# Computational Affinity Maturation of a Nanobody Against a Bacterial Cation Transporter

The target is a cation transporter from Bacteroidaceae, possibly one domain of it.

Target sequence: MSTEINNIILTSTISETISILQSGGANACCNSIDKATGLILDLKVENEVSADDIISVISDLRIVSSMIKKLAPQEEGGEQ

Starting nanobody, the binder, with both chains numbered sequentially: EVQLVESGGGLVQAGGSLRLSCVASGISASTAGVAWYRQPPGNERDWVATIMVASKEYADSVKGRFTVSRDNAKNTLYLQMNSLEPEDTATYYCWDYEHSIWGQGTLVTVSS

Predicted starting complex, target first:
Amino acid sequence: MSTEINNIILTSTISETISILQSGGANACCNSIDKATGLILDLKVENEVSADDIISVISDLRIVSSMIKKLAPQEEGGEQ
Amino acid sequence: EVQLVESGGGLVQAGGSLRLSCVASGISASTAGVAWYRQPPGNERDWVATIMVASKEYADSVKGRFTVSRDNAKNTLYLQMNSLEPEDTATYYCWDYEHSIWGQGTLVTVSS
């Protein structure tokens, strides 16, 4: 089921994703990106970046990617 | 199948504390991004807090009183609520970022 607002087609998935992003989700996603960016800059000037820290920010970037993908045309059966 | 199940709600007096649990199945809590929302009676669902693998975020109204955490051994995410106020009365839900899955909710009632 989709809704059209100002010539923008909003599926239920897109509408929910926007609602989540507006209520804390955008800040969480941006903070994860900022941490990853900061870690990469630290690697340039430091040797003391732990593997656990790297894995943590990569995991968050995966989650951020999943949120952005929900705003794109969806393929049927998206979970494998 | 991905599922989230909340528990730990109940009746508590103002100033009290409760810990809510969000038990995950079909996904690993160690790599999940999960948000807590609450829906006060007769009102819209409000964001409370988010726990990502590398970060945590809180709504201004709960900052300093609520904390989120995870216990990977129990595949569970927690919302610790301290210094509860009547305005915290709501049904609390956890939501998974990656799969867009809601739990069923657990009711918290804070009496004055």

All structures here are modelled, and every effect is inferred by comparing computed interface scores from structure predictions, not from measurements.

Trial 1. The first substitutions are A54H + K56L + H99R. In the binder's CDR2 loop, Ala54 makes backbone hydrogen bonds to the target's Lys35 and Asp60 and packs against Ser56 and Val57. Lys56, also in CDR2, has no steady target contact, and His99 in CDR3 only grazes the target's Lys70. Together, the three are expected to help. His54 now reaches Asp53 and hydrogen-bonds to Ser56, while its backbone keeps the bond to Asp60. Leu56 lies lightly against Asn31, and Arg99 still only grazes Lys70. A larger, polar side chain at 54 probably suits this mixed surface, though the trial cannot separate the three effects. All three carry forward in the current lead.

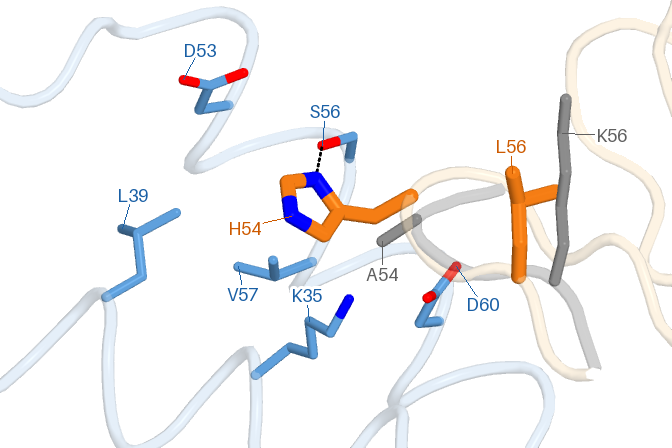
Binder substitutions A54H + K56L, with the old side chains in gray, the new ones in orange, and the target's Lys35, Leu39, Asp53, Ser56, Val57 and Asp60 in blue. The close-ups each come from a single predicted structure, whose polar contacts are dashed; the text follows the consensus of the predictions, so the two can differ.

Trial 2. H54T returns to the same CDR2 position. In the current lead, His54 packs against the target's Lys35, Asp53, Ser56 and Val57, hydrogen-bonds to Ser56, and makes a backbone bond to Asp60. This substitution is expected to hurt. Thr54 hydrogen-bonds to Asp60 and regains a backbone bond to Lys35, but it loses Asp53 and the bond to Ser56. The likely reason is size: threonine is shorter and covers less of the target. His54 stays.

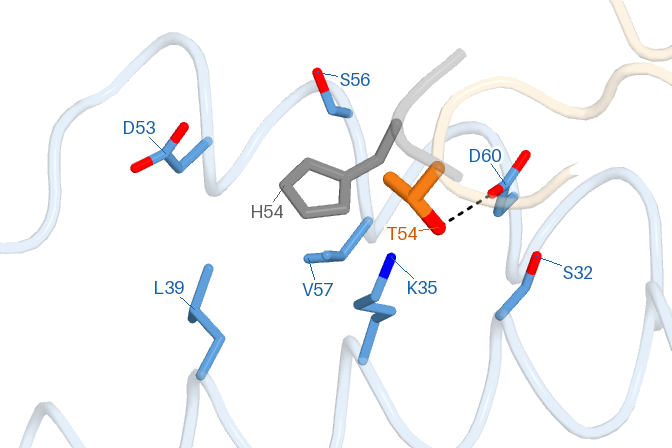
Binder substitution H54T beside the target's Ser32, Lys35, Leu39, Asp53, Ser56, Val57 and Asp60.

Trial 3. M52H + Y97W + S100R alters two loops at once. Met52 in CDR2 packs against the target's Ala28, Asp60 and Ile63. In CDR3, Tyr97 packs against Ile63 and Met67 and makes a backbone hydrogen bond to Lys70, to which Ser100 also bonds. The combination is expected to hurt badly, and the model no longer places the new residues reliably. Polar His52 may be a poor replacement for greasy Met52 near Ile63, but the blame cannot be assigned to one substitution. The current lead is unchanged.

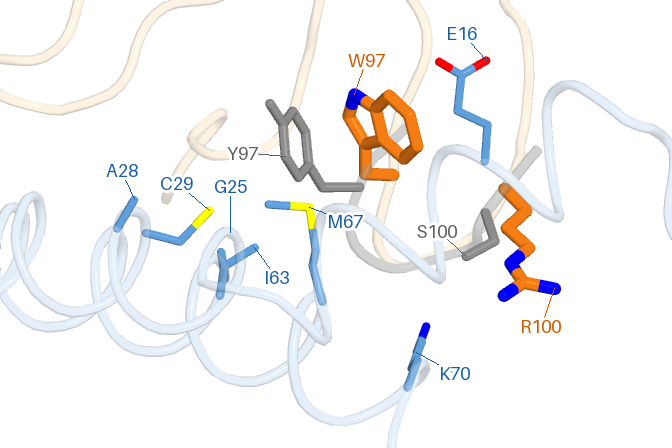
Binder substitutions Y97W + S100R near the target's Glu16, Gly25, Ala28, Cys29, Ile63, Met67 and Lys70.

Trial 4. V53D + Y97W + S100W again spans CDR2 and CDR3. Val53 packs against the target's Ser56 and Ser59 and makes a backbone hydrogen bond to Asp60; Tyr97 and Ser100 hold the CDR3 contacts just described. A large loss is expected here too, with no dependable placement for any of the three newcomers. One possible contributor is the charge that Asp53 puts where a small, nonpolar side chain sat. The lead keeps Val53, Tyr97 and Ser100.

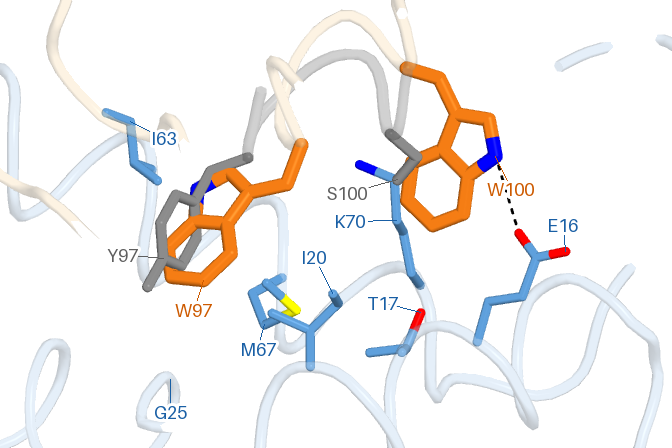
Binder substitutions Y97W + S100W near the target's Glu16, Thr17, Ile20, Gly25, Ile63, Met67 and Lys70.

Trial 5. T50D + M52T + V53P changes three CDR2 residues. Thr50 packs against the target's Ala28, Met52 covers Ala28, Asp60 and Ile63, and Val53 sits on Ser56 and Ser59 with its backbone bonded to Asp60. The prediction is that this hurts severely, and the rebuilt loop has no trustworthy position on the target. Thr52 offers less nonpolar surface than methionine, which may contribute, but the three effects remain entangled. None is kept.

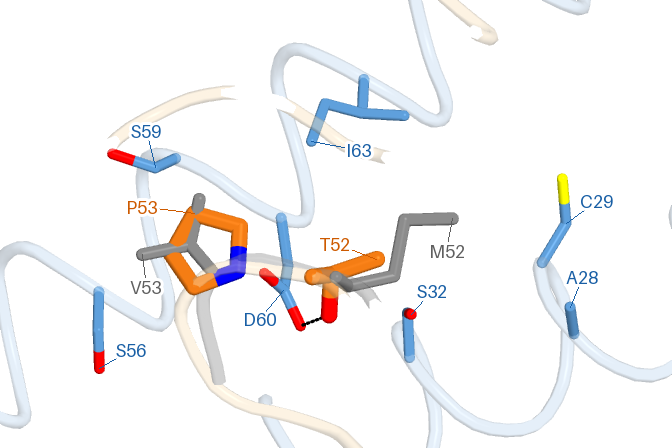
Binder substitutions V53P + M52T beside the target's Ala28, Cys29, Ser32, Ser56, Ser59, Asp60 and Ile63.

Trial 6. V53I tests CDR2 position 53 alone, exchanging one nonpolar side chain for a slightly larger one. Val53 starts from its packing on the target's Ser56 and Ser59 and its backbone bond to Asp60. The substitution is expected to hurt, even though Ile53 keeps all of these contacts and adds Ile63. Neighboring Ser55 also gains contact with the target's Ser32, including a hydrogen bond. The contacts therefore do not explain the result. Val53 remains in the lead.

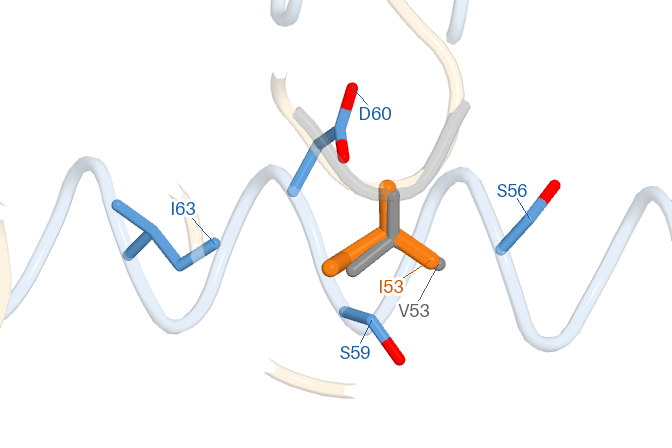
Binder substitution V53I with the target's Ser56, Ser59, Asp60 and Ile63.

Trial 7. Y97G strips the side chain from a central CDR3 residue. Tyr97 packs against the target's Ile63 and Met67, and its backbone hydrogen-bonds to Lys70. Removing it is expected to hurt a great deal, and the model loses confidence in how the loop sits. Glycine has no side chain with which to cover Ile63 and Met67, a likely reason for the loss. The lead retains Tyr97.

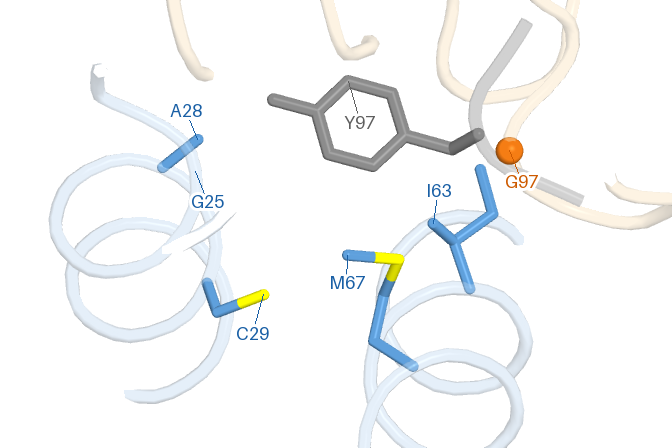
Binder substitution Y97G near the target's Gly25, Ala28, Cys29, Ile63 and Met67.

Trial 8. E57T replaces a charged residue near the end of CDR2 with a smaller, neutral one. Glu57 packs against the target's Ala28 and Asn31. The change is expected to help. Thr57 stays on Ala28, adds packing on Asn27, and hydrogen-bonds to Asn31. A compact, uncharged side chain with a hydroxyl probably suits this neutral patch better than a full negative charge. Thr57 joins His54, Leu56 and Arg99 in the current lead.

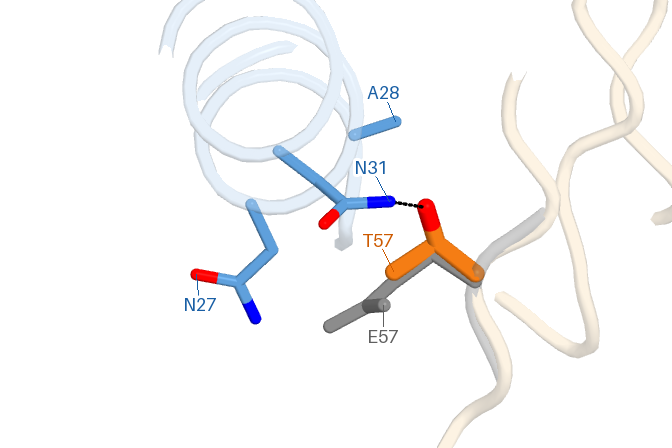
Binder substitution E57T beside the target's Asn27, Ala28 and Asn31.

Trial 9. M52N + W95M + S100K touches CDR2 and both ends of the CDR3 contact region. Met52 packs against the target's Ala28, Asp60 and Ile63; Trp95 packs against Ile20 and Met67; Ser100 hydrogen-bonds to Lys70. Taken together, these are expected to hurt heavily, and none of the replacements settles into a credible arrangement. Met95 has a smaller nonpolar surface than tryptophan, which may matter, but no single change can be held responsible. The lead stands.

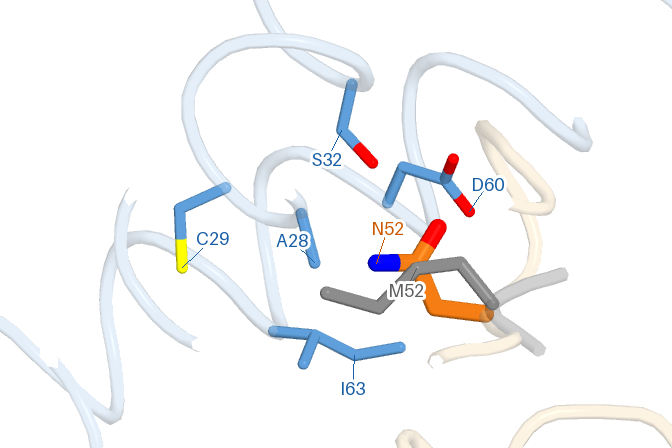
Binder substitution M52N, laid onto the earlier design's pose, with the target's Ala28, Cys29, Ser32, Asp60 and Ile63.

Trial 10. S55K + T57V + S100D comes next. In CDR2, Ser55 hydrogen-bonds to the target's Asp60 through both backbone and side chain, while Thr57 packs against Asn27 and Ala28 and bonds to Asn31. Ser100 in CDR3 bonds to Lys70. The set is expected to hurt strongly, leaving the new contacts unresolved. Val57 lacks the hydroxyl that allows threonine to bond to Asn31, one plausible part of a shared loss. All three original residues stay.

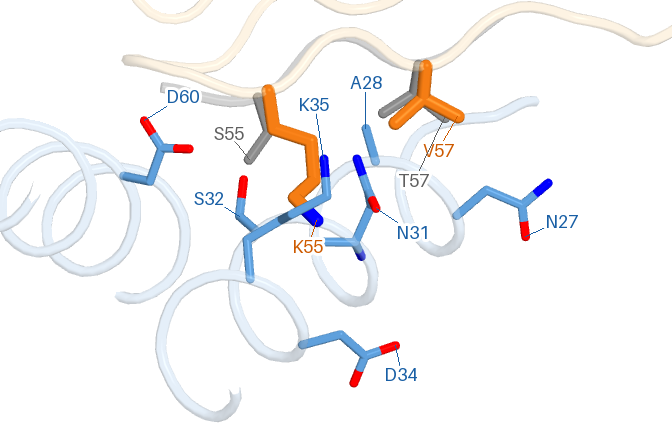
Binder substitutions T57V + S55K, laid onto the earlier design's pose, with the target's Asn27, Ala28, Asn31, Ser32, Asp34, Lys35 and Asp60.

Trial 11. T50P is a single substitution at the start of the CDR2 contact region, where Thr50 packs against the target's Ala28. Despite that modest contact, it is expected to hurt greatly, and the model cannot position Pro50 with confidence. Proline restricts the backbone, so it may disturb the loop that carries the neighboring contacts. Thr50 is retained.

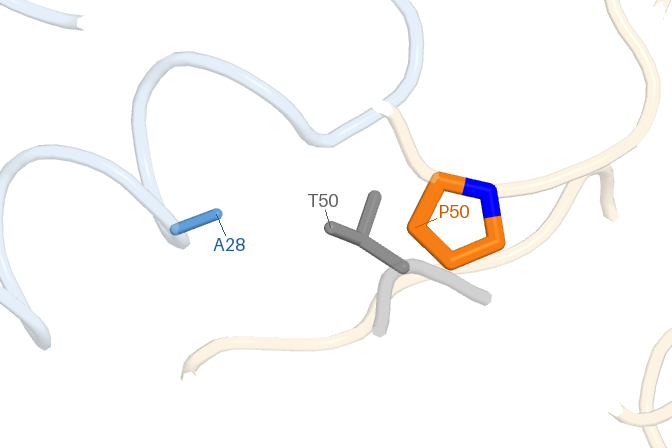
Binder substitution T50P beside the target's Ala28.

Trial 12. W95V + Y97L + E98Y rewrites much of the CDR3 contact surface. Trp95 packs against the target's Ile20 and Met67, and Tyr97 against Ile63 and Met67, with a backbone bond to Lys70. Glu98 forms a salt bridge with Arg62 and packs against Ile63 and Ser66. A severe loss is expected, with no reliable placement for the new trio. Tyr98 lacks the negative charge that pairs with Arg62, a likely contributor, although the trial does not isolate it. The lead is unaltered.

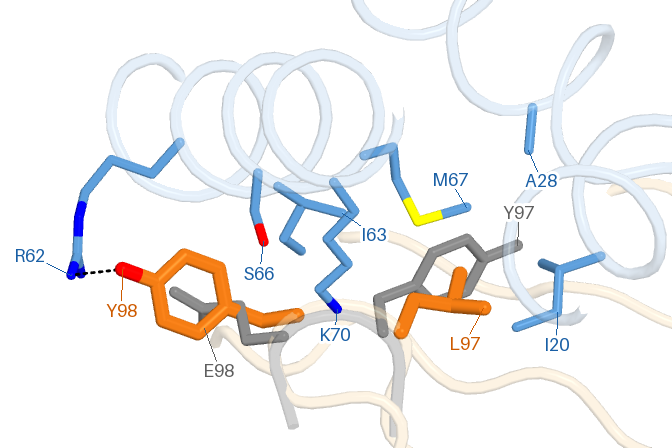
Binder substitutions E98Y + Y97L near the target's Ile20, Ala28, Arg62, Ile63, Ser66, Met67 and Lys70.

Trial 13. T31D + V53S + R99S samples all three CDRs. The backbone of Thr31 in CDR1 bonds to the target's Arg62, Val53 packs against Ser56 and Ser59 with a backbone bond to Asp60, and Arg99 brushes Lys70. The group is expected to hurt badly. Asp31's backbone bonds to Ser59 instead, Ser53 gains a side-chain bond to Asp60 but loses Ser59, and Ser99 makes no lasting contact. Met52 also leaves Ala28 and Asp60. The smaller, more polar Ser53 may cover the site less well, but the effects are shared. Nothing carries forward.

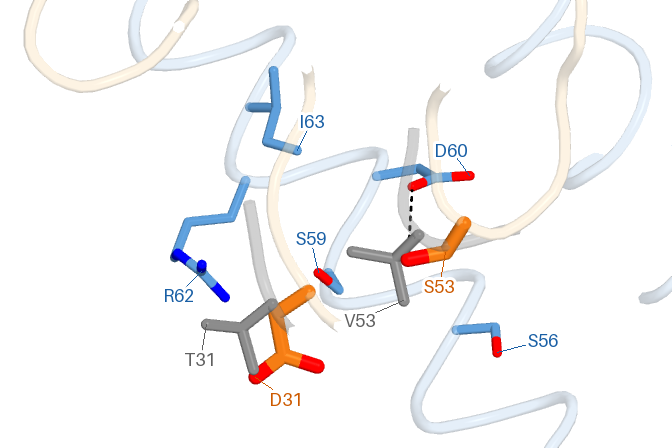
Binder substitutions V53S + T31D with the target's Ser56, Ser59, Asp60, Arg62 and Ile63.

Trial 14. V53K puts a long, positively charged side chain in CDR2, where Val53 packs against the target's Ser56 and Ser59 and its backbone bonds to Asp60. This is expected to hurt markedly. Lys53 keeps Ser56 and the backbone bond but loses Ser59. Elsewhere, Thr31 loses its backbone bond to Arg62, Met52 leaves Ala28, and His54 loses its bond to Ser56. A bulky charge probably fits poorly in valine's place. Val53 holds.

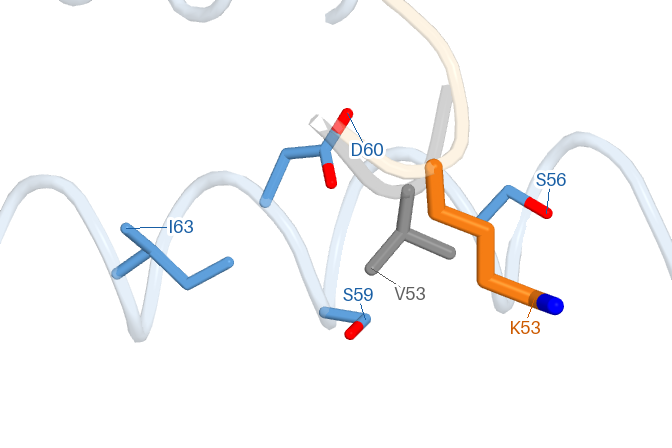
Binder substitution V53K near the target's Ser56, Ser59, Asp60 and Ile63.

Trial 15. S55R + Y97F + E98D mixes one drastic change with two conservative ones. Ser55 bonds to the target's Asp60, Tyr97 packs against Ile63 and Met67 with a backbone bond to Lys70, and Glu98 pairs with Arg62. The combination is nevertheless expected to hurt profoundly, with the new residues lacking a clear position. Asp98 keeps the negative charge but is shorter, which may weaken its pairing with Arg62; the trial cannot confirm this. The lead keeps Ser55, Tyr97 and Glu98.

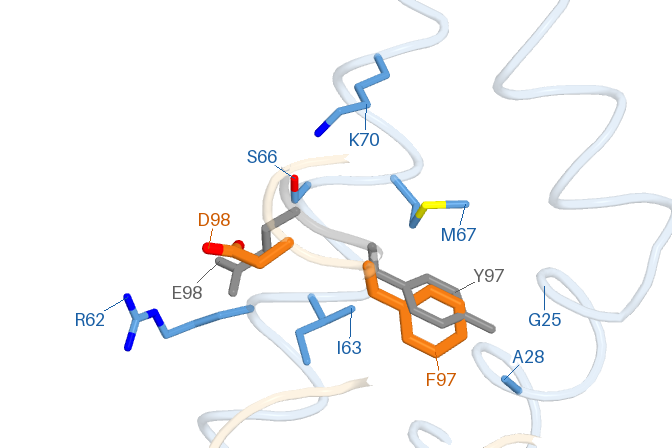
Binder substitutions Y97F + E98D with the target's Gly25, Ala28, Arg62, Ile63, Ser66, Met67 and Lys70.

Trial 16. S100D isolates a CDR3 position whose serine hydrogen-bonds to the target's Lys70. A negative charge might seem welcome beside a lysine, yet the substitution is expected to hurt a lot. The model gives Asp100 no secure placement, so the contacts offer no explanation, and simple charge attraction does not account for the result. Ser100 stays in the lead.

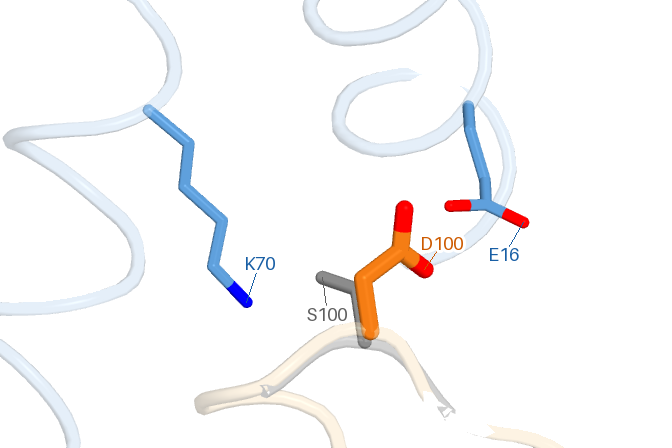
Binder substitution S100D, laid onto the earlier design's pose, with the target's Glu16 and Lys70.

Trial 17. G33R + L56F + W95F introduces larger side chains at two positions and a smaller one at the third. Gly33 in CDR1 lightly touches the target's Ile63, the backbone of Leu56 in CDR2 bonds to Asn31, and Trp95 in CDR3 packs against Ile20 and Met67. Together they are expected to hurt severely, and their placement is uncertain. A bulky, charged Arg33 beside nonpolar Ile63 is a possible cause, but not an isolated one. No change is adopted.

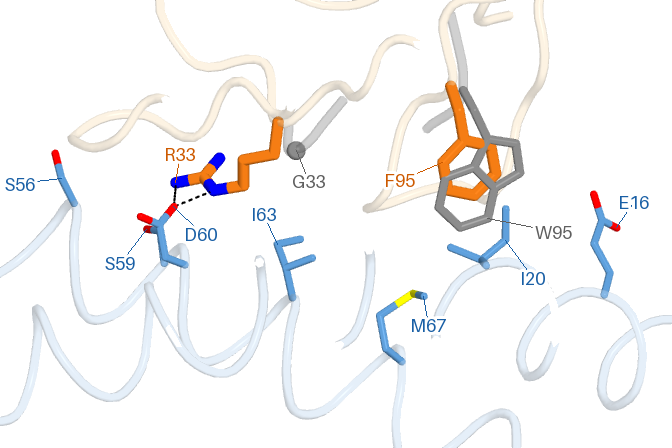
Binder substitutions W95F + G33R near the target's Glu16, Ile20, Ser56, Ser59, Asp60, Ile63 and Met67.

Trial 18. V53G + T57S + Y97L trims side chains in CDR2 and CDR3. Val53 packs against the target's Ser56 and Ser59, Thr57 packs against Asn27 and Ala28 and bonds to Asn31, and Tyr97 covers Ile63 and Met67. The outcome is expected to be far worse than the current lead, with no convincing position for the replacements. Gly53 removes valine's packing surface, which may contribute to the combined loss. The lead remains as it was.

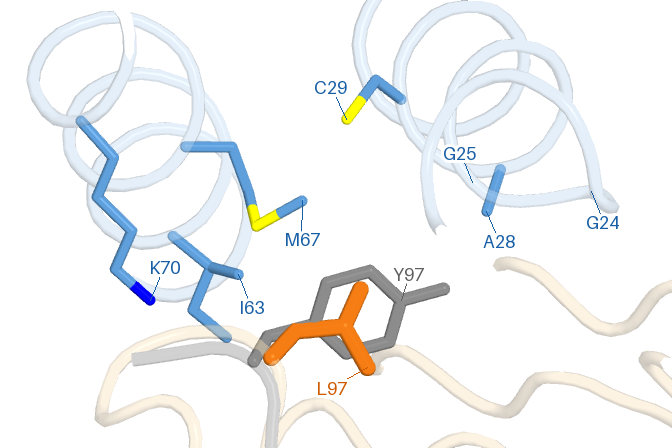
Binder substitution Y97L beside the target's Gly24, Gly25, Ala28, Cys29, Ile63, Met67 and Lys70.

Trial 19. A29V + V53I + H54A combines a CDR1 residue that has no steady target contact with two CDR2 contact residues. Val53 packs against the target's Ser56 and Ser59, while His54 reaches Lys35, Asp53, Ser56 and Val57. The set is expected to make little difference. Ile53 adds Ile63, whereas Ala54 loses Asp53 and the side-chain bond to Ser56. Thr57 also gives up its bond to Asn31. Gains and losses may offset one another, but the trial cannot show how. The lead is kept.

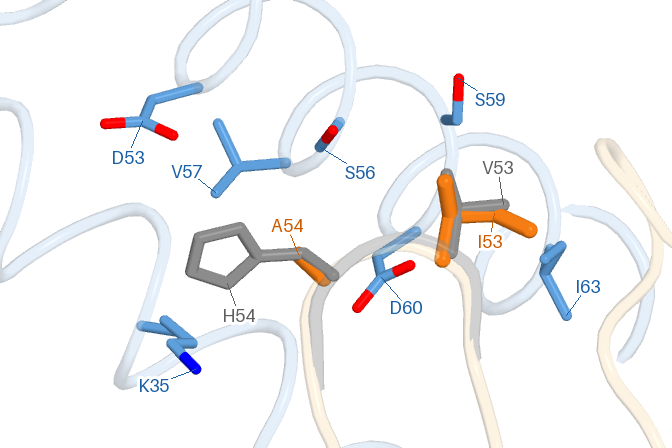
Binder substitutions H54A + V53I with the target's Lys35, Asp53, Ser56, Val57, Ser59, Asp60 and Ile63.

The overall best design is the lead from Trial 8, carrying A54H + K56L + H99R + E57T. It is predicted to be far better than the starting nanobody, with moderate confidence in its modelled interface.

Final sequence: EVQLVESGGGLVQAGGSLRLSCVASGISASTAGVAWYRQPPGNERDWVATIMVHSLTYADSVKGRFTVSRDNAKNTLYLQMNSLEPEDTATYYCWDYERSIWGQGTLVTVSS

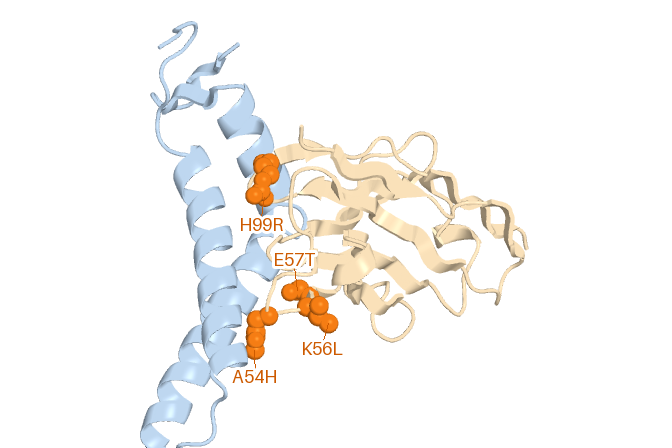
The whole final complex, with the target in pale blue, the binder in pale orange, and the side chains that differ from the start as orange spheres.

What this target wants from a binder

The predictions favor a CDR3 with broad nonpolar cover. Trp95 lies on the target's Ile20 and Met67, and Tyr97 on Ile63 and Met67. Glycine at 97 fares very poorly alone; other replacements at 95 and 97 fail only in combinations, so their separate costs remain unknown. A negative charge at 98 suits Arg62, and the serine at 100 is best kept: aspartate there fails by itself despite facing Lys70.

In CDR2, the predictions favor a compact nonpolar residue at 53. Isoleucine alone is worse and lysine alone far worse. Met52 supplies nonpolar cover over Ala28 and Ile63, though its replacements were never tested singly. At 54, histidine is favored over threonine, but its advantage over alanine is unsettled. At 57, a small, neutral, hydrogen-bonding threonine is favored over glutamate beside Asn27, Ala28 and Asn31. Proline at 50 is best avoided, and Ser55, bonded to Asp60, is a sensible residue to preserve.

The contributions of Leu56 and Arg99 remain unresolved because they arrived with His54. Framework residues Tyr37, Trp47 and Trp102 also touch the target near Ile20, Ser23, Gly24 and Glu16, but no trial tests them. Overall, the predictions favor keeping the nonpolar core and the Arg62 pairing, and making small, local adjustments around them.